A phenylalanine on a surface loop marked one side of the site on the target, the surface-adhesin protein E-like domain-containing protein of Fluviicoccus. The binder was a helical miniprotein of 76 residues. All structures and changes in binding described here were predicted, not measured.

Target: MRILPLALLAALPLLAHAETWSPAASRDGDTWTVDTDSIKSLTVAGKTVKQVSVRAKYKEITEDLGRQYNEVQTTDIYDCAGNTSATREEKQSLSGKPVHSRTTPDDQLEYIDIFPNTASADIAKVVCGK

Starting binder: RRWTPEEFREALEQLADNALGSGRTPSEVAAELFEFIEYGRREEGLSPAQARDILEFFASLSGSDFFEIRDRLRKR

At the start, that phenylalanine, target Phe115, lay against binder Leu12 and Phe57. Each design was compared with its parent, the best design up to that point.

## Design 1: R9W

Binder Arg9, in helix 1, formed a salt bridge with target Asp113. R9W scored below the parent, and the complex could not be modelled reliably. Tryptophan could not keep the charge pair, and its bulk may also have interfered.

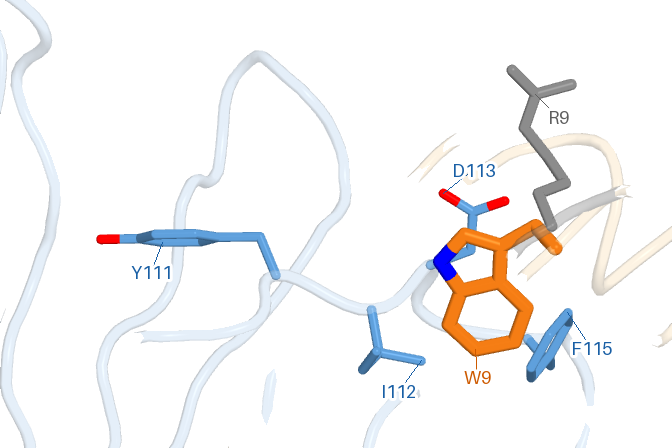
R9W, with the old side chain gray, the new one orange, and target Tyr111, Ile112, Asp113 and Phe115 blue. The close-ups each come from a single predicted structure, whose polar contacts are dashed; some don't hold up in repeat predictions, and the text doesn't count them.

## Design 2: E13R

One turn along, binder Glu13 had no consistent target contact. E13R scored above the parent and replaced it. Arg13 lay against target Asp113 and formed a salt bridge, so turning an acid into a base near this carboxylate probably helped. Binder Leu12 also gained contact with target Ile112, and binder Ala16 with target Phe115.

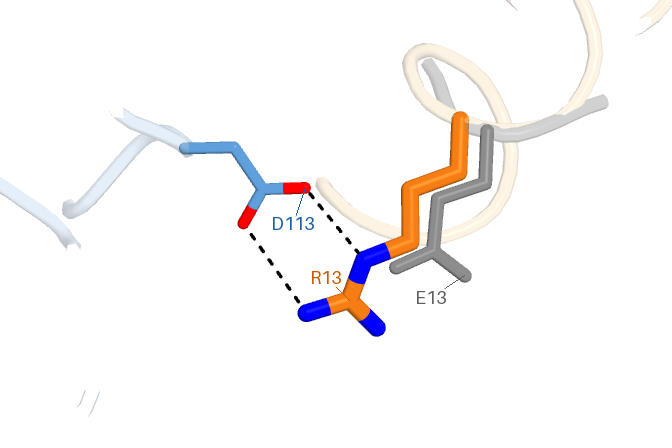
E13R beside target Asp113.

## Design 3: R41N/Q50A/E56K

Binder Arg41, in helix 2, paired with target Asp64. In helix 3, Gln50 touched target Thr87 and Ile112 and hydrogen-bonded to the Glu110 backbone, while Glu56 sat near the target's acidic Asp28 and Asp30. The design scored far below the parent and had no dependable placement. Losing the salt bridge or the glutamine contacts could have been responsible, but no substitution was isolated.

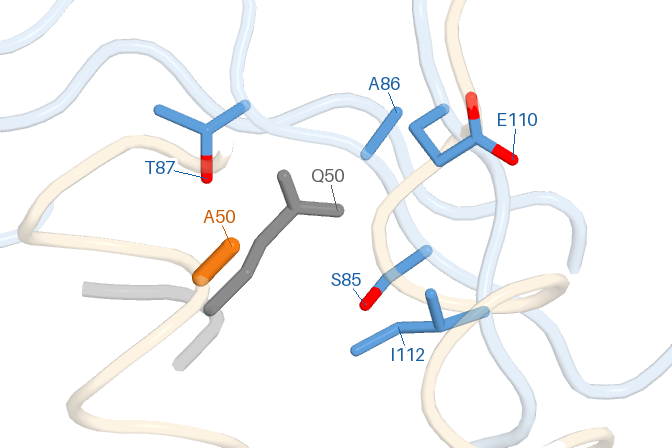
Q50A among target Ser85, Ala86, Thr87, Glu110 and Ile112.

## Design 4: G45I/R52F/R76Q

Binder Gly45, in the loop before helix 3, grazed target Arg102, Thr104, Gln108 and Glu110. Binder Arg52 paired with target Asp30, rested on Tyr58 and hydrogen-bonded to Thr62, while the binder's terminal Arg76 shared a backbone hydrogen bond with target Glu63. By the score, this design was far inferior. Ile45 met target Glu110, but Phe52 only brushed Tyr58, and Gln76 hardly reached Glu63. The lost polar contacts may have contributed.

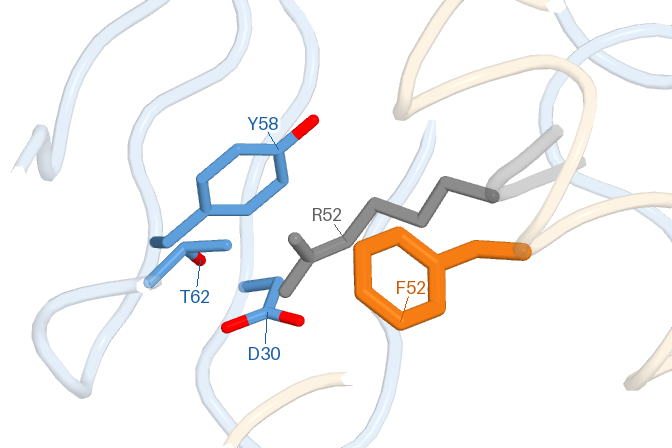
R52F with target Asp30, Tyr58 and Thr62.

## Design 5: G45I

The binder's lightly touching Gly45 was now replaced alone. G45I scored far below the parent. Isoleucine pressed against target Glu110, while binder Phe8 lost that contact and binder Ala49 lost its backbone hydrogen bond to target Glu90. A branched residue allows fewer backbone conformations than glycine and may have disturbed the loop in this parent.

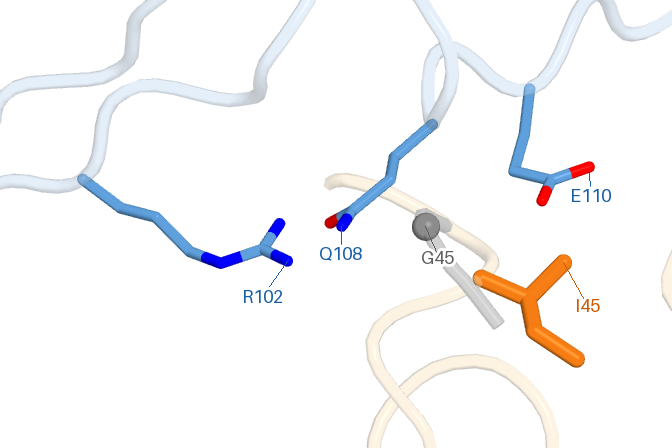
G45I near target Arg102, Gln108 and Glu110.

## Design 6: R52H

Binder Arg52 reached from helix 3 to target Asp30, Tyr58 and Thr62. R52H was far inferior by the score. Histidine touched target Trp32 instead, and the binder shifted. A shorter, mostly neutral side chain probably could not span arginine's partners.

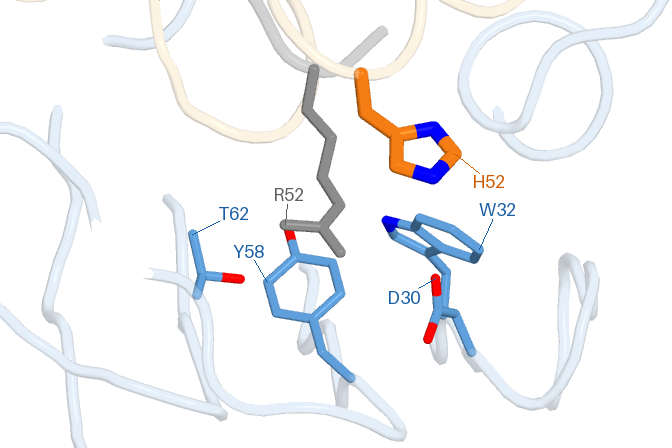
R52H with target Asp30, Trp32, Tyr58 and Thr62.

## Design 7: F8L/A16Q/K75Q

In binder helix 1, Phe8 touched target Glu110 and Ala16 touched target Phe115; in helix 4, Lys75 skimmed target Glu60 and Glu63. The combination scored far below the parent. Leu8 reached target Ile112, but neither glutamine held a contact, and binder Arg13 lost its salt bridge. Helix 1 may have seated less well, though the individual effects were not separated.

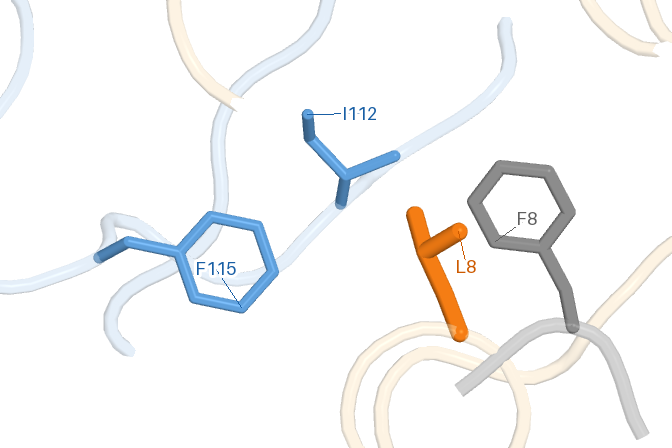
F8L beside target Ile112 and Phe115.

## Design 8: D17A/E44G/R74F

Binder Asp17, in helix 1, had no regular partner, loop residue Glu44 sat near the like-charged target Glu110, and Arg74 in helix 4 shared a backbone hydrogen bond with target Glu63. This design was superior by the score and became the parent. Phe74 kept the backbone bond and added packing against target Thr62 and Asp64. Gly44 made only glancing contacts, and Ala17 no lasting ones. Added packing and reduced repulsion were both plausible causes, but neither was tested alone.

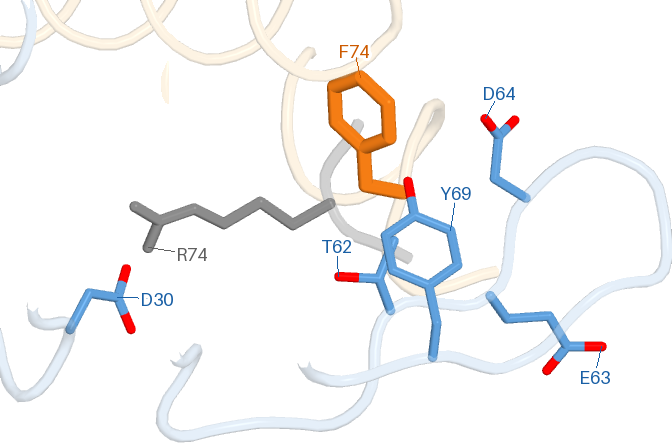
R74F with target Asp30, Thr62, Glu63, Asp64 and Tyr69.

## Design 9: R52H

In the new parent, binder Arg52 still engaged target Tyr58 and Thr62 but no longer paired with Asp30. R52H scored below it. Histidine found no stable partner, suggesting that arginine's reach and hydrogen bonding mattered even without the salt bridge.

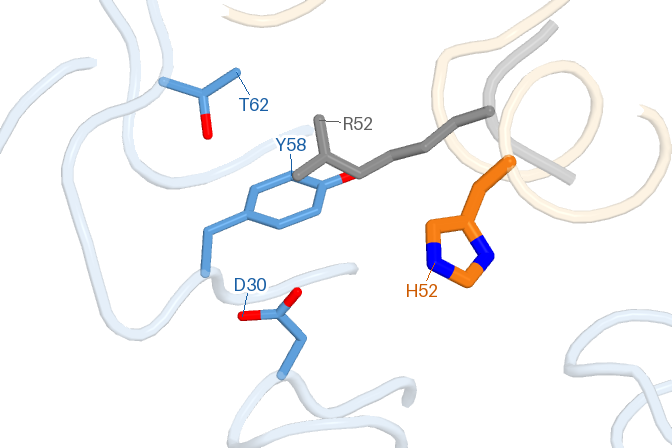
R52H near target Asp30, Tyr58 and Thr62.

## Design 10: G45I/L73A/K75R

Binder Gly45 still grazed the target around Glu110. In helix 4, Leu73 brushed target Glu63 and Asp64, and Lys75 paired with target Glu60. The design scored about level with the parent, which was kept. Ile45 touched target Glu110, Ala73 held no contact, and Arg75 lost the salt bridge. Binder Arg9 gained a bridge to target Glu110, which may have compensated. The earlier cost of G45I thus seemed to depend on context, perhaps including the neighboring residue, now Gly44.

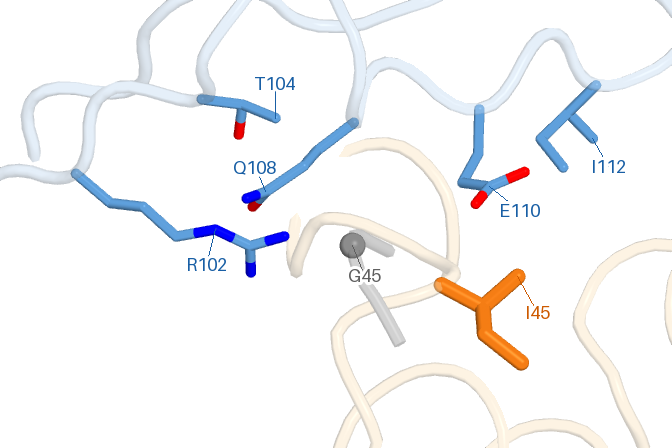
G45I among target Arg102, Thr104, Gln108, Glu110 and Ile112.

## Design 11: P48L

Binder Pro48, at the start of helix 3, rested on target Glu90. P48L was inferior by the score. Leucine reached target Tyr69 and Val72 and made a backbone hydrogen bond to Glu90, but binder Ala49 lost its own, and binder Gln50 left target Ala86 and Thr87. Proline suits the first turn of a helix and may have positioned these neighbors better.

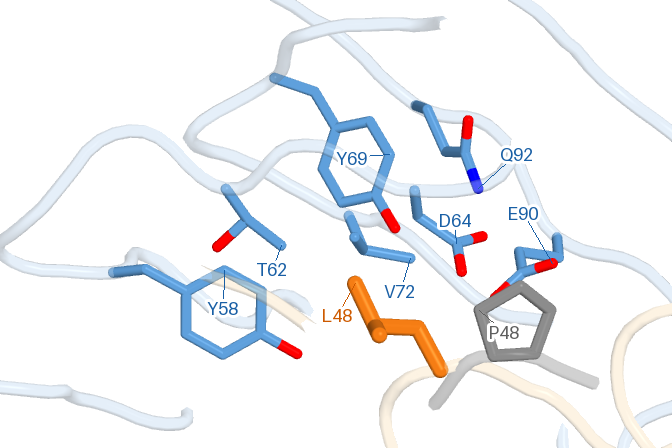
P48L with target residues including Tyr69, Val72 and Glu90.

## Design 12: F8Y/A16V/R41H

Binder Phe8 lay on target Glu110 and Ile112, binder Ala16 met target Phe115, and binder Arg41 paired with target Asp64. The design scored far below the parent, and its docking was uncertain. Crowding along helix 1 or loss of the salt bridge was possible, but there were no reliable contacts to decide between them.

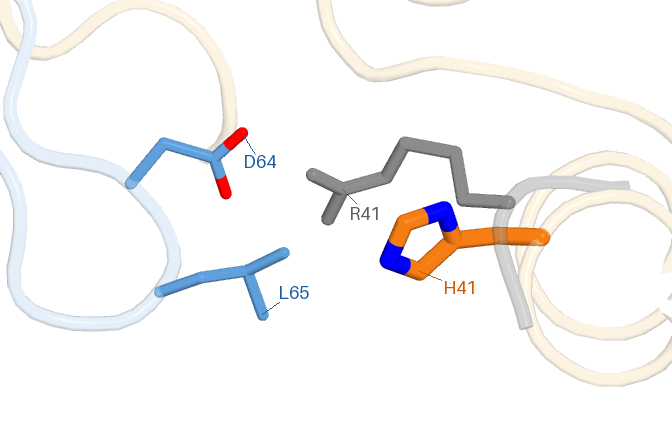
R41H beside target Asp64 and Leu65.

## Design 13: F57M

Binder Phe57, in helix 3, covered target Phe115 and Pro116. F57M scored below the parent. Methionine retained only the Phe115 contact. A flat ring probably fitted this aromatic and proline surface better than a flexible chain.

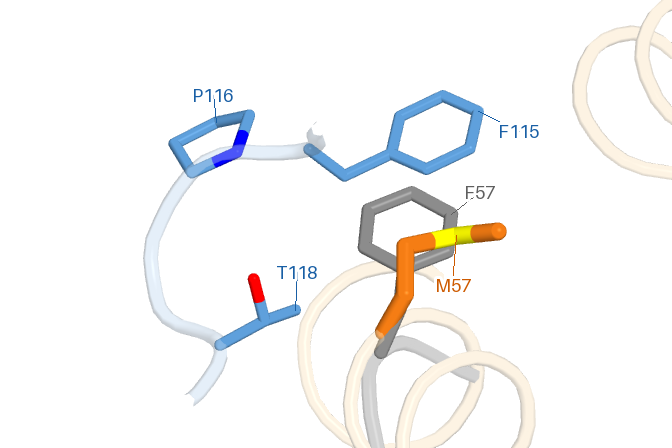
F57M with target Phe115, Pro116 and Thr118.

## Design 14: A49D

The backbone of binder Ala49, early in helix 3, hydrogen-bonded to target Glu90. By the score, A49D was far inferior, and no trustworthy arrangement emerged. Aspartate likely brought extra bulk and a repelling charge up against that glutamate.

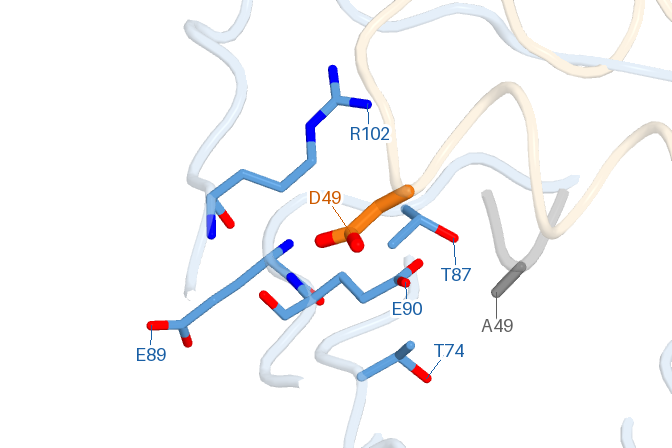
A49D among target Thr74, Thr87, Glu89, Glu90 and Arg102.

## Design 15: L46A

Binder Leu46, in the loop, made a backbone hydrogen bond to target Arg102. L46A scored far below the parent. Alanine only skimmed target Arg102 and Glu110, and the bond passed to binder Gly44. Although the original contact used the backbone, the leucine side chain may have held the loop in shape.

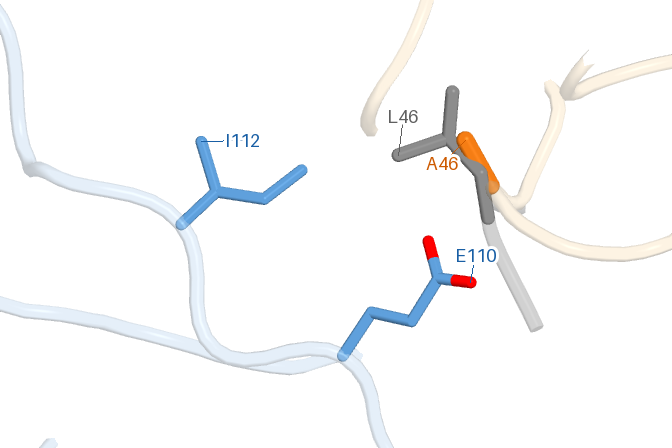
L46A near target Glu110 and Ile112.

## Design 16: R42E/P48L/R52H

Binder Arg42, in helix 2, had no persistent contact, Pro48 touched target Glu90, and Arg52 engaged target Tyr58 and Thr62. Together the substitutions scored below the parent. Glu42, Leu48 and His52 touched target Leu65, Tyr69 and Tyr58 respectively, but the Thr62 hydrogen bond was gone. P48L and R52H had each been inferior alone, and the new packing apparently did not make up for them.

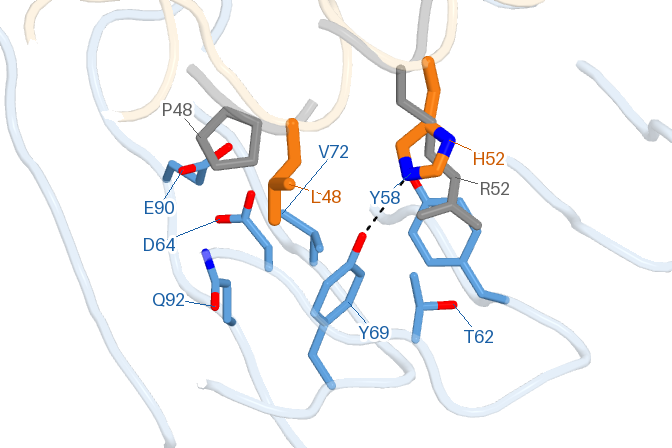
P48L/R52H with target residues including Tyr58, Thr62, Tyr69 and Glu90.

## Design 17: R52H/I54V/E56R

Along binder helix 3, Arg52 met target Tyr58 and Thr62, and Ile54 lay on target Ile112. Binder Glu56 paired with target Arg27, touched Thr118 and hydrogen-bonded to the Ala119 backbone. The result was far inferior by the score. His52 kept only target Tyr58, Val54 scarcely reached Ile112, and Arg56 bridged to target Asp28 and Asp30 while lying against Arg27 and Trp32. The new salt bridges seemingly could not offset the combined losses.

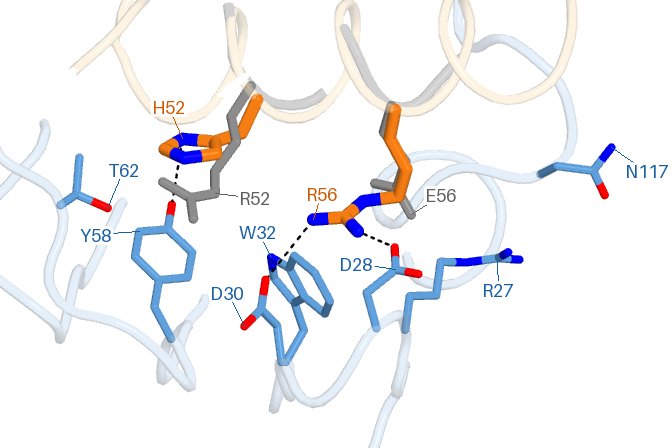
R52H/E56R with target residues including Arg27, Asp28, Asp30, Trp32, Tyr58 and Thr62.

## What the predictions favored

Design 8 was the best overall, carrying E13R/D17A/E44G/R74F. It scored far above the start, and its interface was predicted with confidence.

Final binder: RRWTPEEFREALRQLAANALGSGRTPSEVAAELFEFIEYGRREGGLSPAQARDILEFFASLSGSDFFEIRDRLFKR

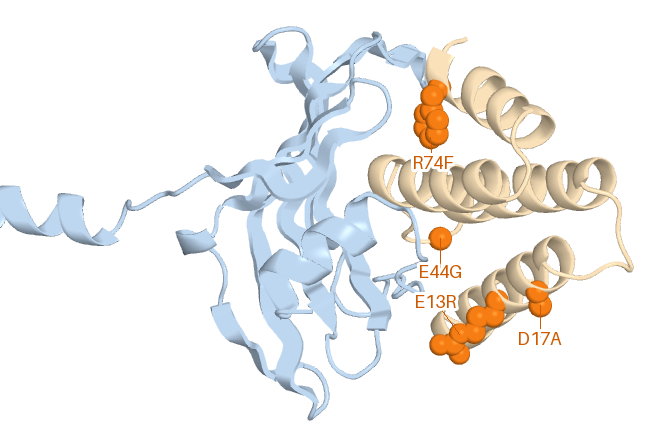
The final complex, with the target pale blue, the binder pale orange and the side chains changed from the start as orange spheres.

Binder helix 3 carried much of the modelled interface. The predictions favored Pro48 and a small, uncharged Ala49 at target Glu90, a long hydrogen-bonding Arg52 at target Tyr58 and Thr62, and aromatic Phe57 on target Phe115 and Pro116. Elsewhere on the binder, they favored a bulky Leu46 in the loop and a positive Arg13 facing target Asp113.

Other preferences rested only on combined substitutions. These were nonpolar binder residues at 8, 16 and 54 over target Ile112 and Phe115, Gln50 beside target Thr87, Arg41 and Glu56 opposite target Asp64 and Arg27, an uncharged residue at 44, and a ring at 74 against target Thr62 and Asp64.

The predictions argued against tryptophan at binder position 9, alanine at 46, leucine at 48, an acid at 49, histidine at 52 and methionine at 57, while isoleucine at 45 was tolerated in only one setting. Overall, they disfavored new contacts gained at the expense of the packing and hydrogen bonds that seated helix 3.